# A minibinder for a prophage protein from Enterobacteriaceae

Target sequence: MSKVSLADSTCRIQQAQEVLSLWLEATNKNDSGTANLIGAIISLLDGIPELMDSAEDELAGMDLKARDKA

Starting binder sequence: MARERLAKARLRRIVALLRRIIRRAYSLEEVLLRRFVRFLKSPPSPDGKYPPHDPDHDDDLIEDEQTFQLLKILFLIIEILEEPVQKIEKRLQ

Here is the predicted structure of the unmutated complex.
């Protein structure tokens, strides 16, 4: 597993988002320091799967055109 | 030809956005490291160890564990993002 595809990376990011969401839900509201840090990481990840999906689509399109010309 | 140039332009924008996110991730890592290091520098007990069992300090132990787990997750996120960004950059030359 030395090669990681964009789809694999997208899936791993989505898994991180799910874990962090569950962790935030389980975090005591009185522990606002921890909740804020979890929230900051969730905010960091927001939109990344969409960006990676878009990159995968563009790369796939470029690969198809390259094969047609070869 | 126009489609390939458009595709590369879109990829460059995506890379720029992902690079900004990676920079923000390193900044957040620094915040978490400061929080974790501050814990390690807590005053020791008379015997040079952490204080004896202290109910008020139980929250510190939980916070340290959570900080460590968040650091691990953040480091993993950075690794997950850097590899595909580098691969895309190589495709763009």
């Amino acid at each position: 597993m030395s090669k990681v595809s964009l789809a694999d990376s997208t899936c791993r990011i989505q898994q991180a988002q799910e874990v962090l969401s569950l962790w935030l839900e389980a975090t005591n509201k009185n522990d606002s320091g921890t909740a804020n840090l979890i929230g900051a990481i969730i905010s960091l990840l927001d939109g990344i799967p969409e960006l990676m999906d878009s990159a995968e689509d563009e790369l796939a399109g470029m690969d198809l055109k390259a094969r047609d010309k070869a | 030809m126009a489609r390939e140039r458009l595709a590369k332009a879109r990829l460059r924008r995506i890379v720029a956005l992902l690079r900004r996110i990676i920079r923000r991730a390193y900044s957040l890592e620094e915040v978490l490291l400061r929080r974790f290091v501050r814990f390690l520098k807590s005053p020791p007990s008379p015997d040079g160890k952490y204080p004896p069992h202290d109910p008020d300090h139980d929250d510190d132990l939980i916070e340290d564990e959570q900080t460590f787990q968040l650091l691990k997750i953040l480091f993993l996120i950075i690794e997950i993002l850097e590899e595909p960004v580098q691969k895309i950059e190589k495709r763009l030359q």

All structures and outcomes here come from a structural model, so they are plausible predictions that no experiment has checked.

## Along the binder's first helix

The first step changes the binder by K8→F + L18→M, and computed binding stays about level. The ring at position 8 rests on target M62, as the lysine did. M18 only grazes target L51 and M52, where the leucine sat against L51. Neither change is kept.

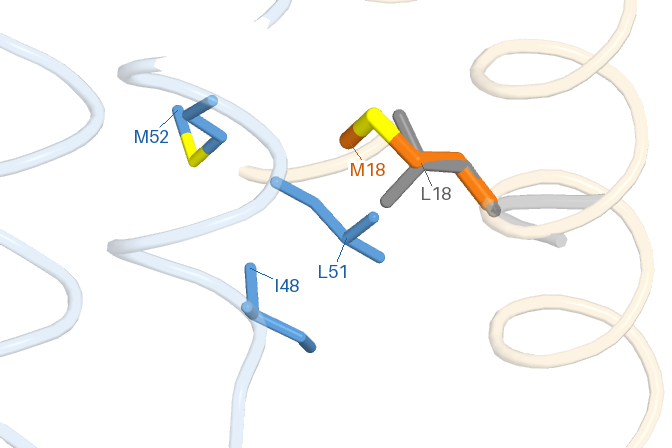
L18→M beside target I48, L51 and M52, with the old side chain in gray, the new one in orange and the target's residues in blue. In every panel, a dashed line is a polar contact in that particular model; the text follows the consensus of the predictions, so the two can differ.

E4→I + K8→R gives a better predicted binder. Binder E4 had no lasting contact, whereas I4 brushes target K65, and R8 keeps the contact with target M62. These small differences do not clearly explain the gain or show which change supplies it. Both are carried forward in the best design so far, which later steps build on and are compared with.

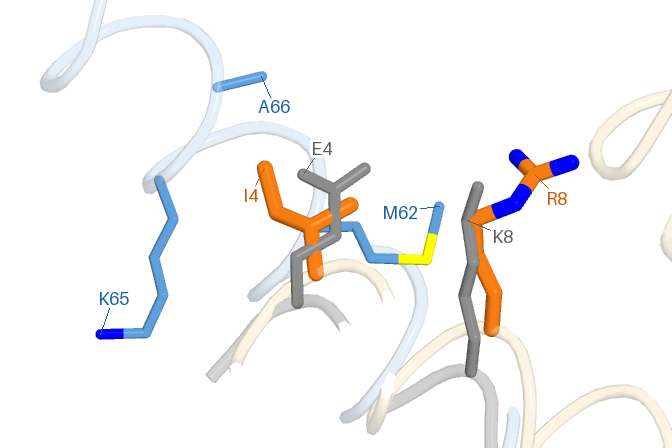
K8→R and E4→I near target M62, K65 and A66.

## Around target W23 and T34

With R24→Y + Q66→W, computed binding goes down. Binder Y24 lies more fully against target L44 than the arginine did. On the second helix, Q66 touched target W23 and T34 and hydrogen-bonded to T34, but W66 keeps only W23. Binder L70 also loses target I41, so the large ring may unsettle the packing nearby. The pair is dropped.

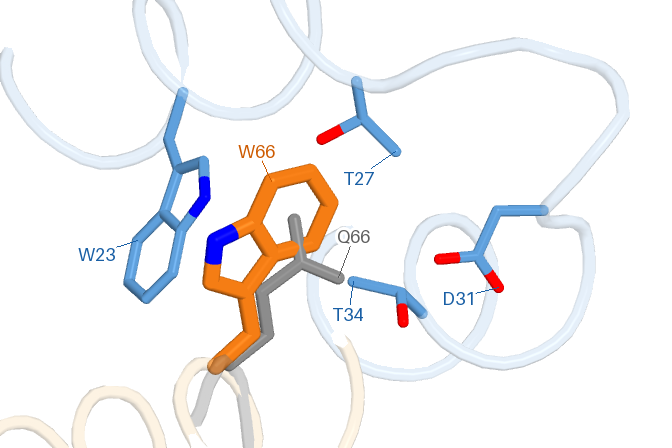
Q66→W among target W23, T27, D31 and T34.

Q66→N + E83→N makes no real difference to predicted binding and is not kept. The shorter amide at binder position 66 still meets target W23 and T34, though without the hydrogen bond. N83 gives up the glutamate's faint contact with target S9.

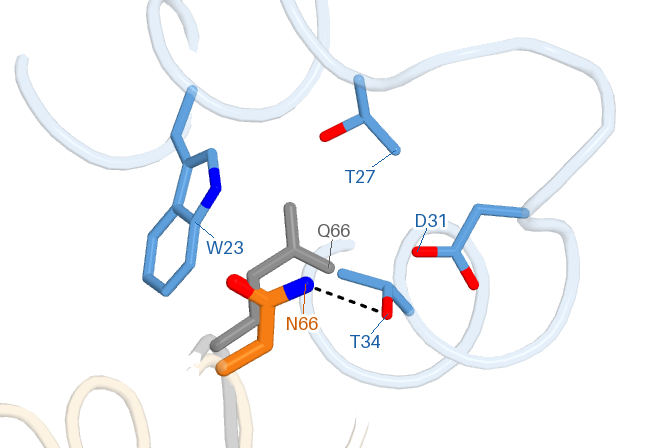
Q66→N with target W23, T27, D31 and T34.

After R10→Y + Q66→H, computed binding is again about the same, and the pair is set aside. Binder Y10 trades a salt bridge to target E58 for packing against S54 and E58. H66, like the asparagine, touches target W23 and T34 with no hydrogen bond. Both polar links therefore seem replaceable, at least when packing remains.

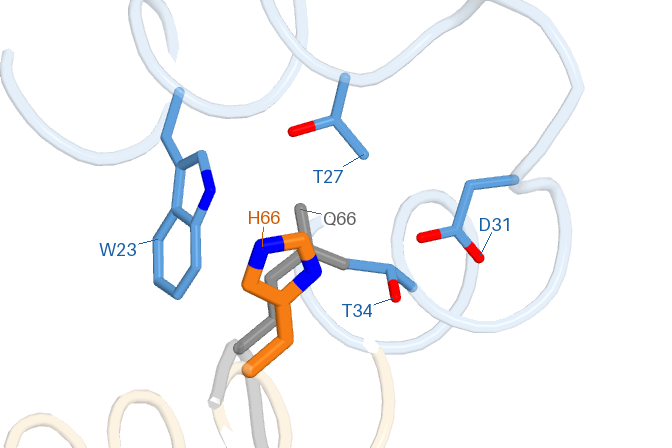
Q66→H with target W23, T27, D31 and T34.

## The nonpolar middle and the helix ends

A25→G + L28→F sends computed binding sharply down and is discarded. Binder A25 lay lightly against target L44, and L28 against target A40 and I41. The variant cannot be placed reliably on the target, so its contacts are unknown. Glycine tends to weaken a helix and phenylalanine needs more room than leucine, and either could be responsible.

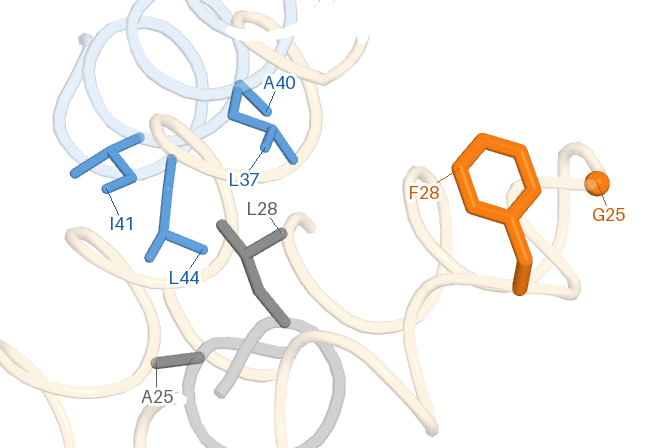
L28→F and A25→G near target L37, A40, I41 and L44, with the variant laid onto the earlier design's pose.

A7→I + D60→V + I80→D + K87→I yields a much poorer predicted binder, also discarded. The binder shifts, so that position 7 moves from target M62 to L51, S54 and A55. Binder R8 loses target M62, and binder R10 loses target E58. D80 forms a salt bridge with target R12, but it leaves S9 and puts a charge against nonpolar I13, which may be costly. Binder I87 skims target L6 and L59 instead of resting on V4, and position 60 has no regular partner before or after.

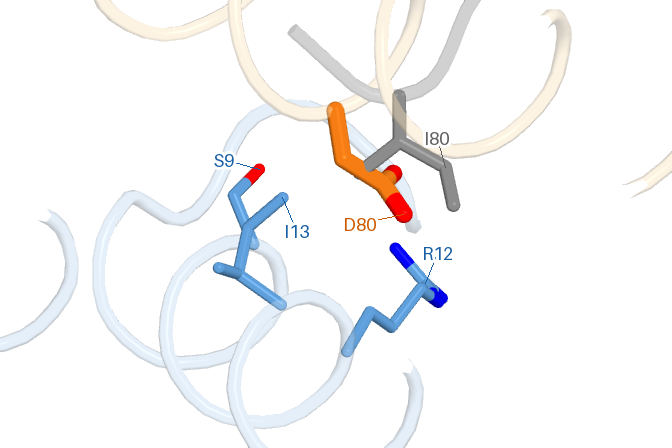
I80→D beside target S9, R12 and I13.

Computed binding falls steeply with A25→V + I77→A + E83→V + P84→R, and none of these is kept. No dependable pose emerges. Binder I77 covered target L45, which alanine is probably too short to do, while arginine brings a long, charged chain to where binder P84 met target S9 and M52. The two valines, which suit helices poorly, replace light contacts with target L44 and S9. The cause could lie in any of them.

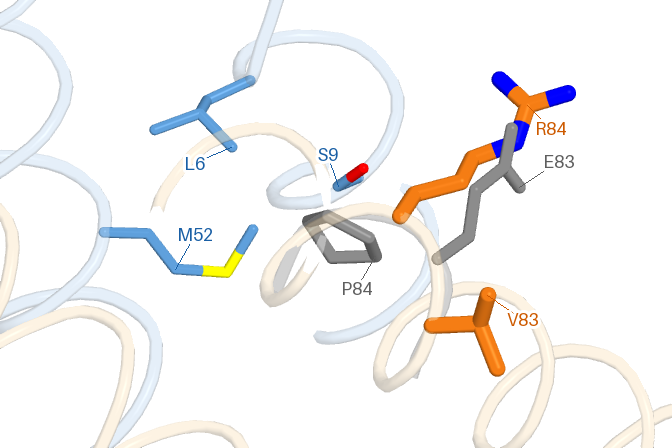
P84→R and E83→V near target L6, S9 and M52.

## Along the binder's second helix

E63→N + I73→L leaves predicted binding essentially unchanged and is not adopted. Binder position 63 skims target T34 either way. L73 sits on target L20 and W23 just as the isoleucine did, suggesting that this patch accepts either shape of nonpolar side chain.

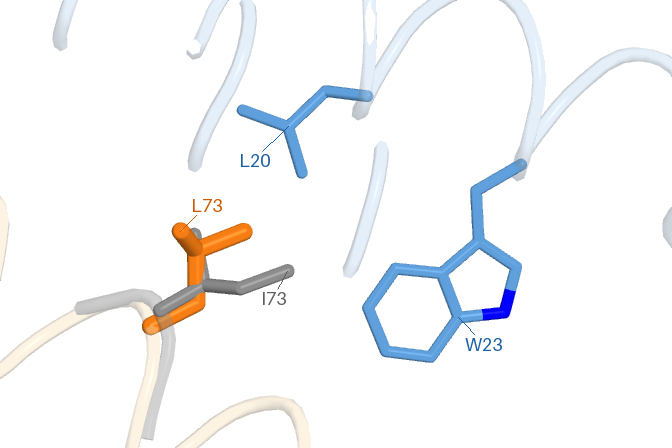
I73→L against target L20 and W23.

The variant R24→K + L81→F is a far poorer predicted binder and is dropped. Binder K24 grazes target L44, like the arginine. F81 keeps the leucine's contacts with target I13 and I48 and adds L45, but farther along the helix binder P84 loses target S9 and binder K87 loses target V4. The ring may be too bulky, propping that end of the helix away from the target.

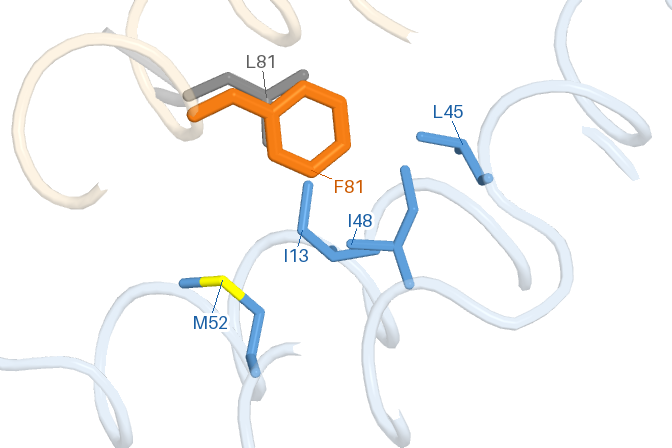
L81→F among target I13, L45, I48 and M52.

A25→I + E63→Q lowers computed binding and is not retained. Binder Q63 exchanges a faint contact with target T34 for a hydrogen bond to D31, while I25 still only brushes target L44. Binder L18 settles onto target I48 and L51, but binder L28 loses target A40 and binder L70 loses target I38 and I41. Extra bulk at position 25 may loosen this neighbouring packing.

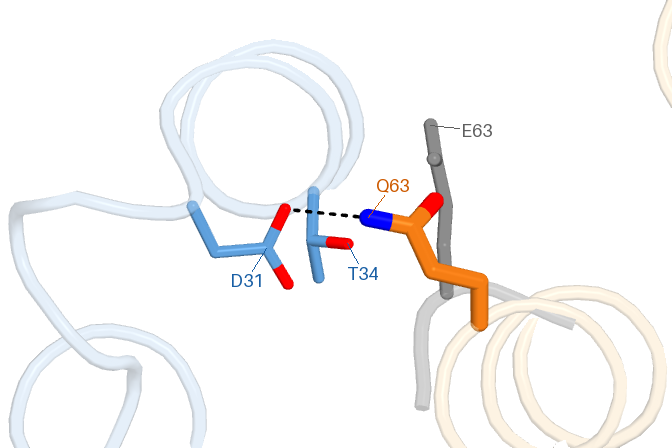
E63→Q near target D31 and T34.

With R10→F + L17→I + L18→M + L70→I, computed binding drops a long way, and the changes are discarded. The model finds no convincing pose. Binder R10 had paired with target E58, and binder L17 and L18 lay by target L51. Binder L70 reached across target W23, L37, I38 and I41, a fit that isoleucine's earlier branch might spoil. Similar or identical changes at positions 10 and 18 were tolerated before, which points tentatively to 17 or 70.

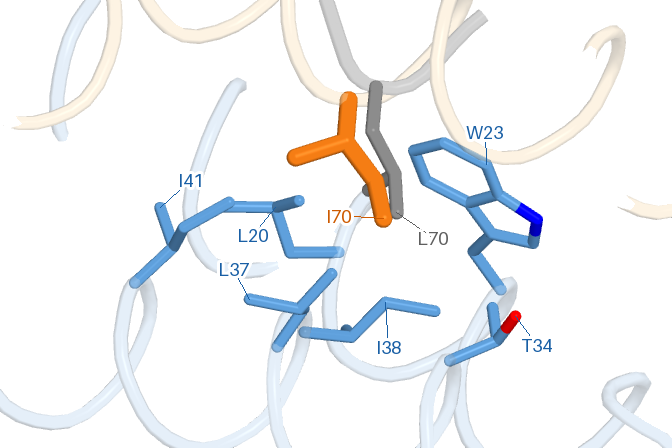
L70→I among target L20, W23, T34, L37, I38 and I41.

## The edges of the interface

R3→P + R24→H is neither a better nor a poorer predicted binder, so it is not kept. Proline removes a positive charge near target K65 and packs against that lysine, while binder H24 lies closer against target L44. Both look helpful locally, and the contacts do not explain the lack of gain.

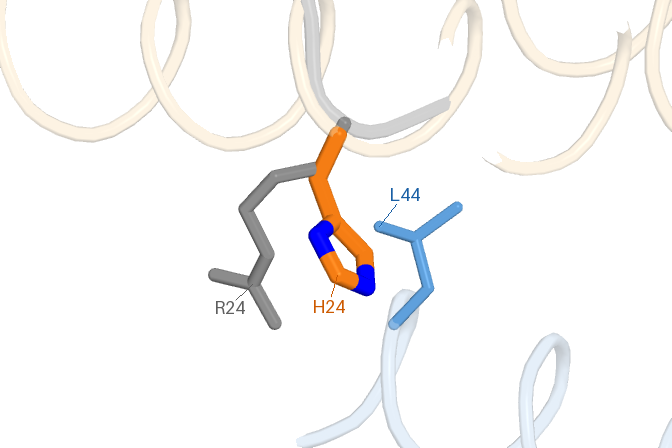
R24→H beside target L44.

Computed binding goes down with R3→K + R10→E + L18→V + Q66→K, and this set is dropped too. Binder K3 rests on target K65, and V18 only skims target L51 and M52. Binder E10 puts a negative charge against target E58, where there was a salt bridge. Binder K66 gains a salt bridge to target D31 and still touches T34, but leaves W23. The like charges and the lost packing are both plausible costs.

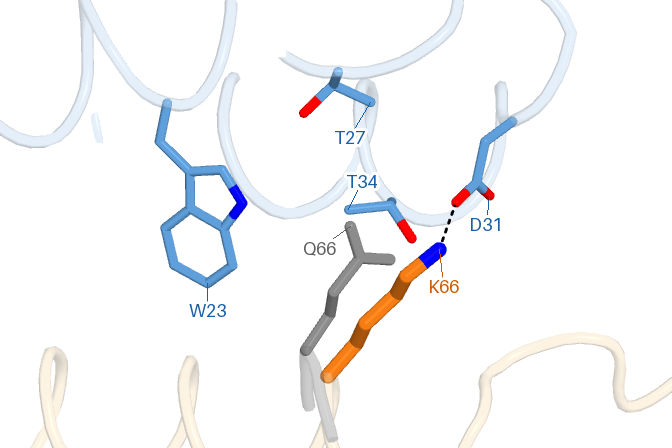
Q66→K with target W23, T27, D31 and T34.

## Around target I41, L44, L45 and I48

L28→V + L70→N + I77→G + L81→T makes a much poorer predicted binder, with no trustworthy pose, and is discarded. The original side chains together covered a nonpolar stretch of the target that includes W23, I41, L45 and I48. Each replacement is smaller or more polar, so much of that cover is probably lost.

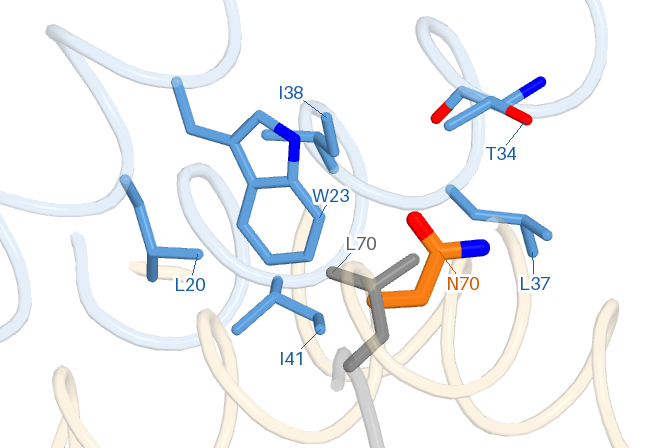
L70→N among target L20, W23, T34, L37, I38 and I41, with the variant laid onto the earlier design's pose.

For A7→E + I21→Y + A25→Y + I77→M, computed binding is far lower, and nothing is carried forward. Binder E7 leaves target M62 for a salt bridge with K65. Y21 keeps target L44 and I48, adds L51 and hydrogen-bonds to the backbone of D46. Y25 spreads over target L44, L45 and I48, and M77 adds target A16 to L45. Meanwhile binder L11 loses target E58 and binder P84 loses target S9. The added contacts do not account for the fall, though crowding by the two rings might.

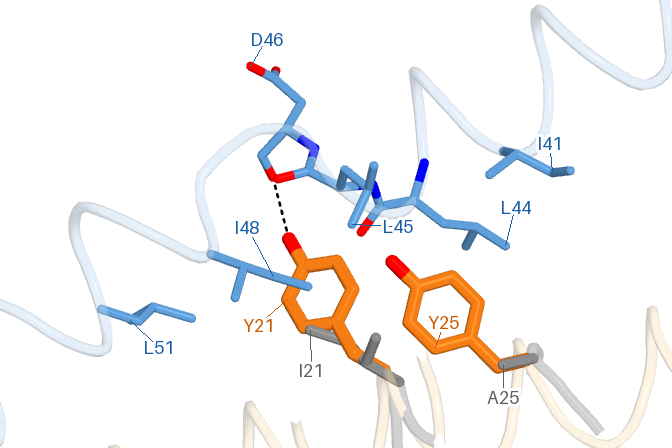
I21→Y and A25→Y near target I41, L44, L45, D46, I48 and L51.

I21→R + E63→M + L81→I + P84→A raises computed binding and becomes the best design so far. Binder R21 keeps the isoleucine's packing on target L44 and I48, and adds hydrogen bonds to the backbone of L44 and D46. Arginine suits such a spot, with a stem that can lie on nonpolar groups and a tip that can reach backbone oxygens. Binder I81 keeps target I48 but leaves I13, A84 lightly touches target L6, S9 and M52, and M63 has no lasting contact. Binder L18 and I88 now pack against target L51 and A55, respectively. Replacing proline may also regularize the helix, but no single change can be given the credit.

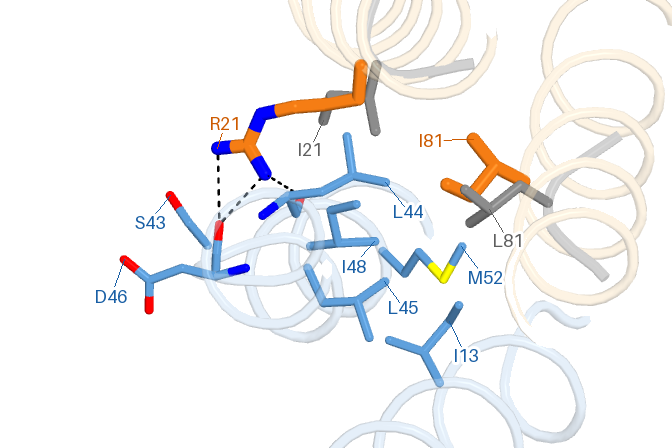
I21→R and L81→I among target I13, S43, L44, L45, D46, I48 and M52.

## What the target wants

The best design overall carries E4→I + K8→R + I21→R + E63→M + L81→I + P84→A. It is a better predicted binder than the start, and its interface is modelled with confidence.

Final binder sequence: MARIRLARARLRRIVALLRRRIRRAYSLEEVLLRRFVRFLKSPPSPDGKYPPHDPDHDDDLIMDEQTFQLLKILFLIIEIIEEAVQKIEKRLQ

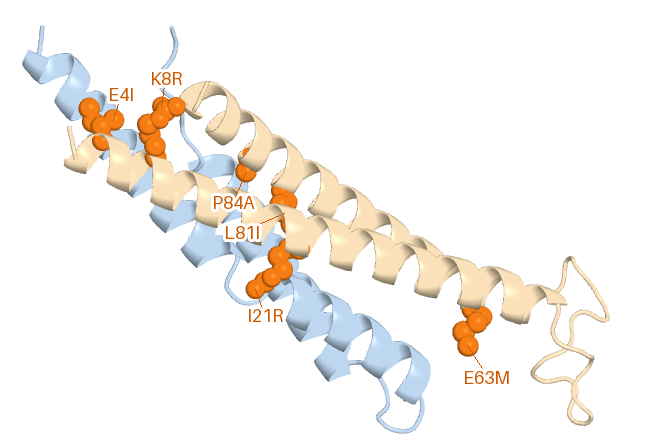
The whole final complex, with the target in pale blue, the binder in pale orange and the side chains that differ from the start as orange spheres.

The predictions favor medium-sized nonpolar side chains along both binder helices. On the first, L11, I14, L17 and L18 cover the target from L51 to L59, and L28 and L32 cover target L37, A40 and I41. On the second, L70 and isoleucine or leucine at 73 meet target W23, while I77, I80 and I81 meet target L45, I13 and I48. Alanine appears to suit binder positions 7, 25 and 84.

Polar groups are favored around the margins: binder R21 by the target backbone at L44 and D46, binder E83 by target R12, and binder R91 by target D63. Binder position 10 accepts arginine or tyrosine by target E58, and position 66 accepts glutamine, asparagine or histidine.

The predictions argue against replacing binder A25, L28, L70 or I77 in the ways tried, putting a ring at 81, or placing an acid at 10 or 80. Each of these came with other changes, so the warnings are inferences. They also suggest that a new salt bridge or hydrogen bond is a poor trade when the nonpolar packing around it is lost.